User: The target is the UPF0235 protein ASD45_18415 from Hyphomicrobiales: MNPRPWLAVAGGVMLEVRLTPKGGRDAIDGVETLSDGRSVLKVRVRAAPREGEANEALCRLIAKSLSVALRDVALTGGATSRVKRLTISGDAPRLIAALEKLGASR

The starting binder is a nanobody: QVQLVETGGGLVQPGGSLRLSCTASGFDISFILMNWVRQAPGKGLEWLSGISPFGGTTSYADSVKGRFTISRDNAKNTLYLQMNSLQPDDTAVYFCARSPFPPASGSIEYFDYWGQGTQVTVSS

Co-folded model of the target and the binder:
């Protein structure tokens, strides 16, 4: 069983993302397993590679894709790294079901 | 590593004002719910104010609404609490704290990192 880039916790879900700025469009490209065995959700944003702009675009895309308010998305780690840790507040089973669908997209 | 450091506390006369600062490192405060909490002598923790990620929607406990203002300077990665019309029962240690899960209420059990606090004393 491949590890998932998301984990149910009290209060919602923790999610690991690999973010590619200047990716042509805002898109979620599915799950990737890194060489160290960790899994990430691949995400592209049109925003320039300036860290604040790309990070905000990431959070907006995730909020939209999971049908949560932007303020329910937090960037808790990796602010200057291409691998980001997000937390999403909400009903964890519902959020995970949505993430499973996003992770299956190509 | 995540760190939060409060400054700006001190002794002030009733009716006076103070501005507290909380400098963050290891994360970007613009993307996380940031909060102020206080603990008066012999009392429990009291949530005072929060500022949401992104647009910076603010909220306040009724006990401080209209007198205290939360704000942040993202360029300095610093959270502020402007405290006006201070009274003796505002005497407390003041903490900043962050929450990775911004709930609808000011519920402090979600706060994952706390500063060490700064003392505010309101006395003649």
């Amino acid at each position: 069983m491949n590890p998932r880039p998301w984990l149910a916790v009290a209060g919602g879900v923790m999610l690991e993302v690999r973010l590619t700025p200047k990716g042509g469009r805002d898109a979620i490209d599915g799950v990737e397993t890194l060489s160290d065995g960790r899994s990430v959700l691949k995400v592209r944003v049109r925003a320039a590679p300036r860290e604040g702009e790309a990070n905000e675009a990431l959070c907006r895309l995730i909020a939209k894709s999971l049908s949560v308010a932007l303020r329910d998305v937090a960037l808790t780690g990796g602010a200057t790294s291409r691998v980001k840790r997000l937390t999403i507040s909400g009903d964890a089973p519902r959020l995970i079901a949505a993430l499973e669908k996003l992770g299956a997209s190509r | 590593q995540v760190q939060l450091v409060e400054t700006g506390g001190g002794l002030v006369q009733p009716g006076g004002s103070l501005r507290l600062s909380c400098t963050a490192s290891g994360f970007d405060i613009s993307f996380i719910l940031m909060n102020w909490v206080r603990q008066a002598p012999g009392k429990g923790l009291e949530w005072l104010s929060g500022i949401s990620p992104f647009g910076g929607t603010t909220s306040y406990a009724d006990s401080v609404k209209g007198r205290f203002t939360i704000s942040r300077d993202n360029a300095k990665n610093t959270l502020y609490l402007q405290m006006n019309s201070l009274q003796p029962d505002d005497t407390a240690v003041y903490f900043c704290a962050r929450s990775p899960f911004p709930p609808a209420s000011g519920s402090i059990e979600y706060f994952d990192y706390w500063g060490q606090g700064t003392q505010v004393t309101v006395s003649s």

Where do they meet?

Advisor: Numbering each chain sequentially, without an antibody scheme, the binder's Phe31 in loop CDR1 and Phe54 in CDR2 lie against a target helix around Glu56. CDR3 reaches the target's strand at Thr87 and its loop at Val9 to Gly12. All structures and binding effects here are computed, not observed.

User: The binder's Phe101, in CDR3, touches target Val9, Gly11, Gly12, Thr87, Ile88 and Ser89. Which way, if any, would F101N move binding?

Advisor: Sharply downward, by prediction. The design has no reliable bound pose. Asparagine is probably too small and polar to cover this patch between loop and strand.

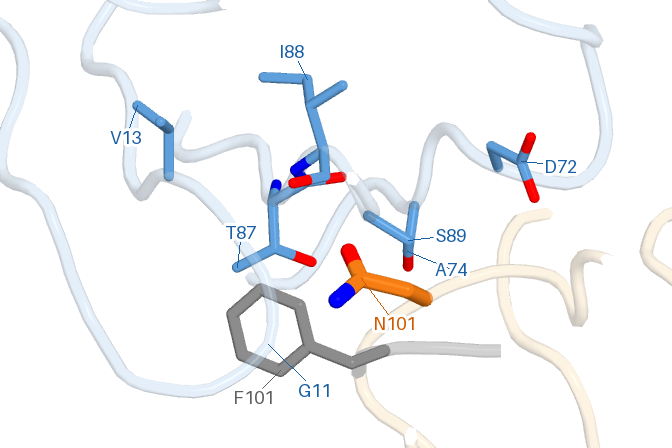
F101N laid onto the earlier pose, with the old side chain gray, the new one orange, and target residues including Gly11, Thr87 and Ile88 blue. These views use one predicted model apiece and draw its polar contacts as dashes; the text goes by what most predictions agree on, which may be fewer bonds.

User: Next door, binder Pro102 grazes target Arg71, Asp72 and Ser89. After P102V, does the binder attach better?

Advisor: No, it is predicted to attach far less well, and no convincing complex emerges. Short, branched valine may sit awkwardly in the loop while offering these polar neighbours nothing to pair with.

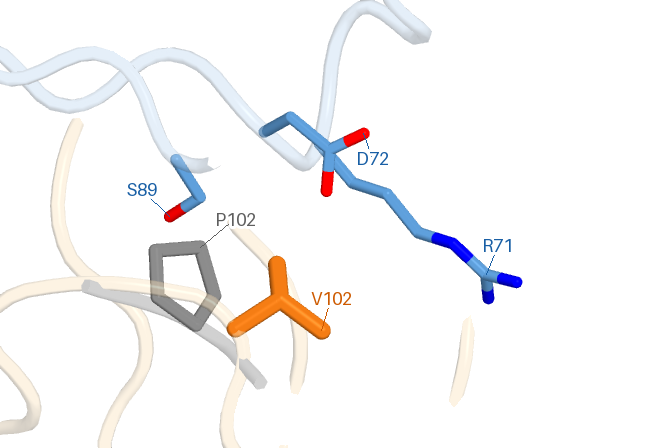
P102V laid onto the earlier pose, beside target Arg71, Asp72 and Ser89.

User: Binder Ile32 rests on target Thr76, and binder Phe54 on target Glu56, Cys59 and Leu70. Do I32Y and F54N together improve binding?

Advisor: No, they make predicted binding much worse, leaving the binder's placement uncertain. Tyrosine could crowd the strand, or asparagine could leave the helical patch uncovered, but the effects cannot be separated.

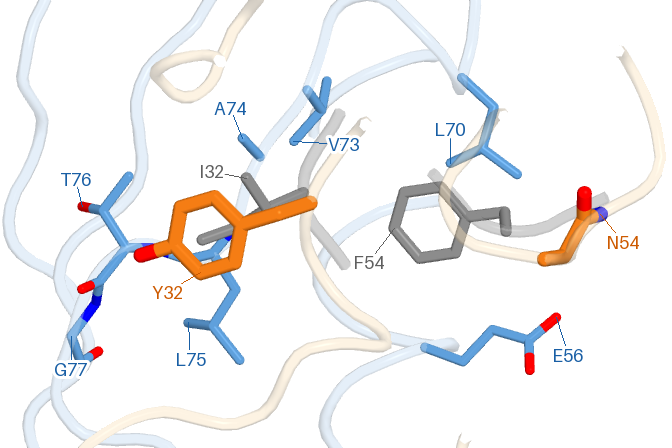
I32Y and F54N overlaid on the earlier pose, near target Glu56, Leu70 and Thr76.

User: Thr57, in the binder's CDR2, has no lasting target contact. In what direction would T57W move binding?

Advisor: Steeply downward in the prediction, with no dependable pose. The contacts don't explain this, though tryptophan's bulk might disturb the loop.

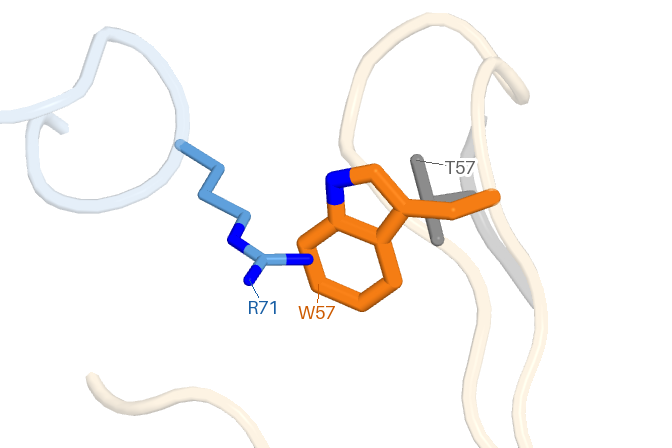
T57W overlaid on the earlier pose, with target Arg71.

User: Back at binder Phe101, between the target's loop and strand, can you say whether F101H makes the binder attach better?

Advisor: It is expected to attach far less well, and its position is unresolved. Histidine keeps a ring, but a smaller, more polar one, which suggests that this patch needs hydrophobic surface. The starting design remains the current lead.

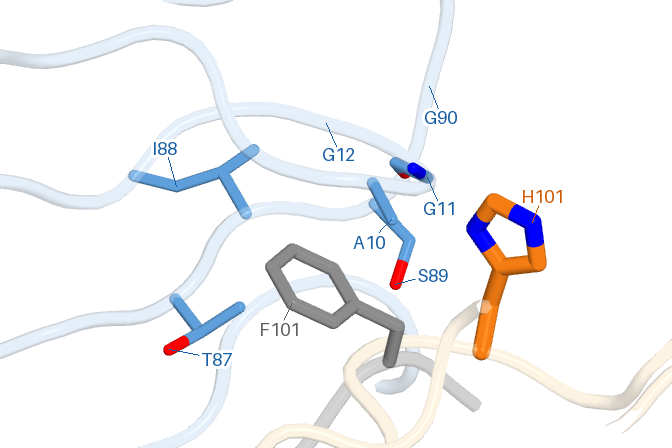
F101H among target Gly11, Gly12, Thr87 and Ser89.

User: Binder Asp28, in CDR1, has no regular partner, and binder Ser52, in CDR2, just brushes target Arg71. Does D28Y with S52E improve binding?

Advisor: Yes, predicted binding improves, and this design becomes the current lead. The new tyrosine lies against target Ala79, and the glutamate against target Arg71. Added packing or complementary charge could be responsible; this design alone cannot say which mutation helps.

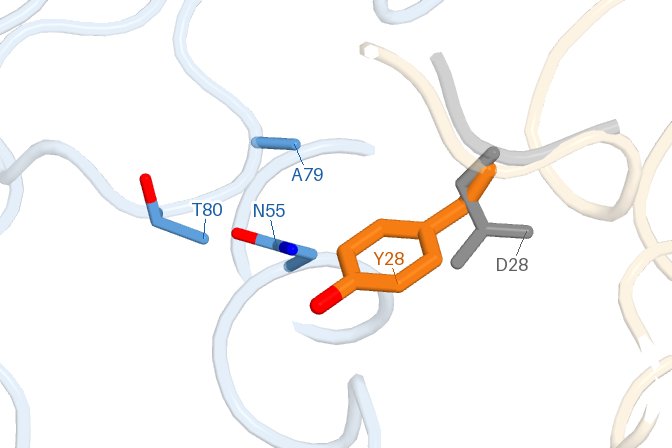
D28Y near target Asn55, Ala79 and Thr80.

User: Binder Pro53 now skims target Arg71 and Val73. Binder Pro100 touches target Thr76 and Thr87, with a backbone hydrogen bond to the latter. Where would P53R with P100L take binding?

Advisor: Far downward, as modelled, with no trustworthy pose. The new arginine might repel target Arg71, and losing both prolines might reshape CDR2 and CDR3. Neither mutation can be singled out.

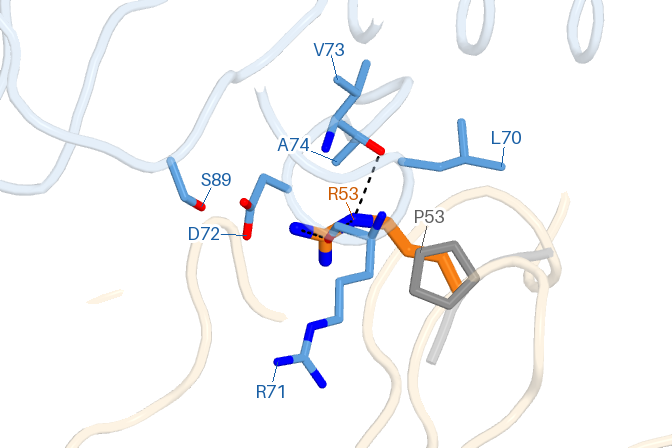
P53R beside the target stretch from Leu70 to Ala74.

User: Binder Phe54 covers target Glu56, Cys59 and Leu70, while binder Arg98, in CDR3, leans on target Thr76 and hydrogen-bonds to its backbone. Does the binder attach better after F54E and R98P?

Advisor: No, predicted attachment is much weaker, and no clear arrangement emerges. Glutamate may be repelled by target Glu56, and proline cannot supply arginine's side-chain hydrogen bond. Either could be costly.

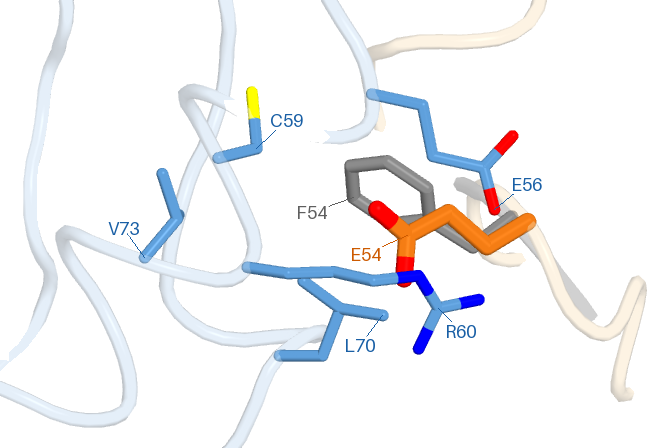
F54E superimposed on the earlier pose, near target Glu56, Cys59 and Leu70.

User: Does P100F alone, replacing the binder proline against target Thr76 and Thr87, improve binding?

Advisor: No, computed binding is far worse, and the binder cannot be placed with confidence. A large ring probably fits poorly where compact proline holds the backbone close to the target's strand.

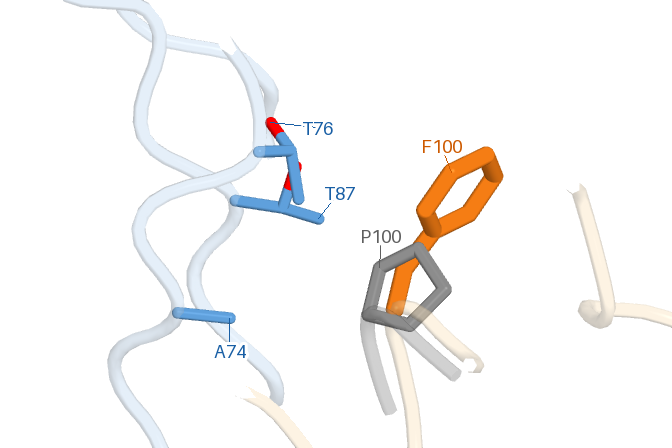
P100F with target Ala74, Thr76 and Thr87.

User: Binder Glu52 lies against target Arg71. Which way would E52G move binding?

Advisor: Downward, by prediction. Glycine makes no lasting contact, and binder Phe54 also loses touch with target Glu56. The long, acidic side chain plausibly helps seat CDR2 beside the arginine, and the current lead keeps it.

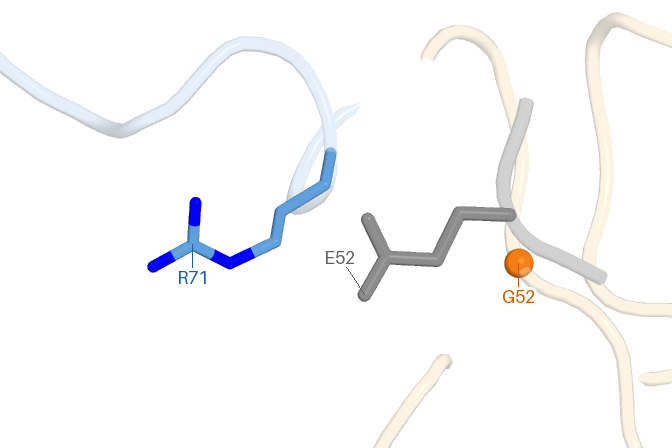
E52G with target Arg71.

User: Binder Phe101 still spans the target's Val9 loop and its strand from Thr87 to Ser89. Is attachment better after F101Y?

Advisor: No, the design is predicted to attach less well. Tyrosine hydrogen-bonds to the backbone of target Ala10 and touches Val9, Gly11 and Thr87, but gives up Gly12, Ile88 and Ser89. Binder Pro100 also loses its hydrogen bond to target Thr87. Accommodating the hydroxyl seems to shift CDR3, costing more than the new bond returns.

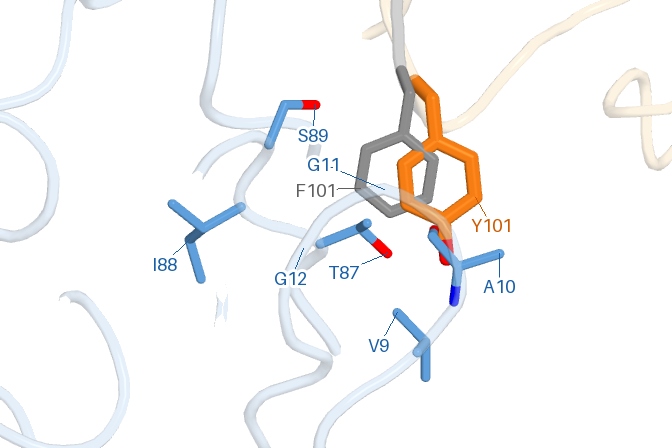
F101Y between target Val9 to Gly12 and Thr87 to Ser89.

User: Binder Phe31 contacts target Gly52, Asn55, Glu56 and Leu75, sharing a backbone hydrogen bond with that leucine. Binder Tyr110, in CDR3, touches target Ala10 and Gly11. Do F31K and Y110S improve binding?

Advisor: No, they make modelled binding much worse, with no credible pose. Flat rings can lie closely over glycines, and flexible lysine and small serine probably replace them poorly. Each mutation's share is unknown.

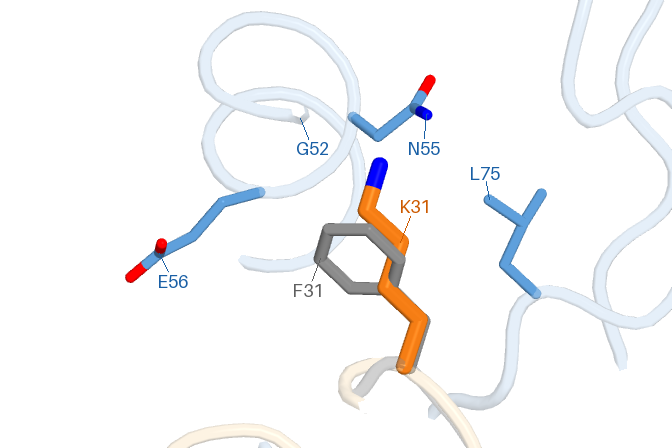
F31K superimposed on the earlier pose, with target Gly52, Asn55, Glu56 and Leu75.

User: Binder Tyr28 touches target Ala79, and binder Arg98 holds the backbone of target Thr76. In what direction would Y28T with R98N move binding?

Advisor: Strongly downward in the prediction, and the complex is poorly defined. Asparagine may be too short to reach that backbone, although the threonine could also contribute.

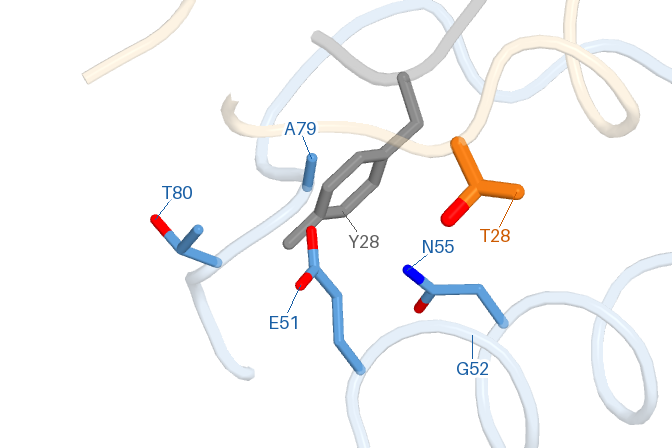
Y28T near target Asn55, Ala79 and Thr80.

User: Y28D alone returns the binder tyrosine on target Ala79 to aspartate. Does the binder then attach better?

Advisor: Yes, it is predicted to attach better, making this the current lead. Aspartate only grazes the alanine, so contacts don't explain the gain. The design now differs from the start by S52E alone, which points to that mutation as the source of the earlier improvement.

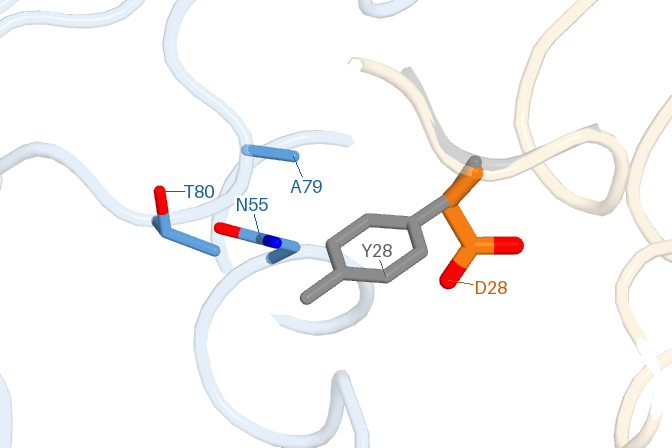
Y28D near target Asn55, Ala79 and Thr80.

User: In this lead, binder Pro102 rests against target Arg71. Does P102R improve binding?

Advisor: Yes, predicted binding improves greatly, and this becomes the current lead. The arginine lies along target Arg71, Asp72 and Ser89, forming a salt bridge with Asp72 and a backbone hydrogen bond to Ser89. Binder Pro53 gains contact with target Arg71, and binder Phe101 with target Val13. These interactions apparently outweigh having two positive arginines close together.

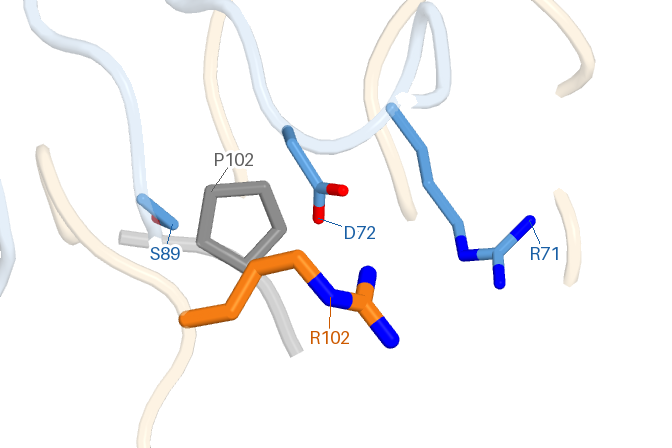
P102R beside target Arg71, Asp72 and Ser89.

User: With binder Pro53 now against target Arg71, which way would P53Y move binding?

Advisor: Downward, as computed, so the proline stays. Tyrosine hydrogen-bonds to the backbone of target Leu70, Val73 and Ala74 and presses on the latter two, while binder Phe31 gains target Cys59. Those additions don't explain the decline; losing proline's rigidity or its arginine contact might.

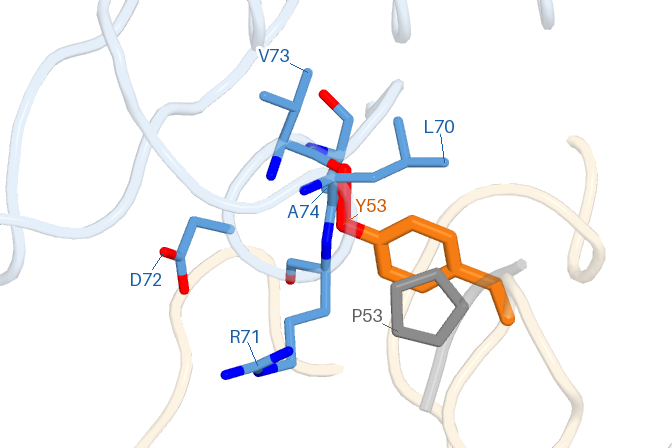
P53Y beside the target stretch from Leu70 to Ala74.

User: Which design comes out best overall?

Advisor: The one carrying S52E and P102R, predicted to bind far better than the start, with a confidently modelled interface: QVQLVETGGGLVQPGGSLRLSCTASGFDISFILMNWVRQAPGKGLEWLSGIEPFGGTTSYADSVKGRFTISRDNAKNTLYLQMNSLQPDDTAVYFCARSPFRPASGSIEYFDYWGQGTQVTVSS

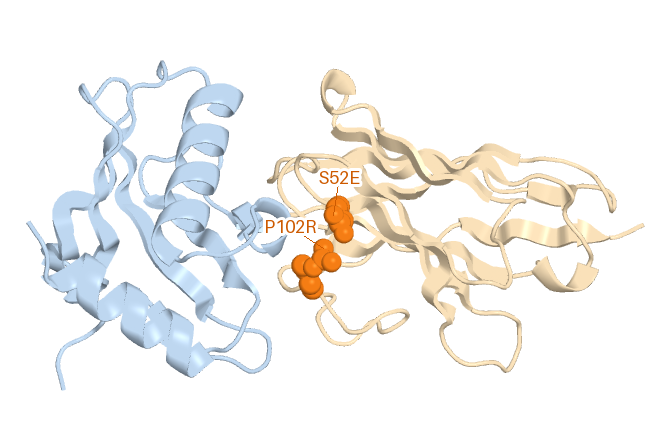
The whole final complex, with the target pale blue, the binder pale orange, and the side chains from S52E and P102R as orange spheres.

User: What does this target want from a binder?

Advisor: The predictions favor hydrophobic rings alongside complementary charges. The binder's Phe101 suits the patch between loop and strand, its compact Pro100 fits against target Thr87, its Glu52 meets target Arg71, and its Arg102 pairs with target Asp72. They also favor keeping the binder's aromatic Phe31, Phe54 and Tyr110, nonpolar Ile32 and long Arg98, though those are changed only in pairs.

On the binder, they disfavor polar replacements at 101, valine at 102, glycine at 52, and large rings at 53, 57 or 100. Extra contacts alone are a poor guide: tyrosines at 28, 53 and 101 each make new ones, yet predicted binding is better with aspartate, proline and phenylalanine, respectively.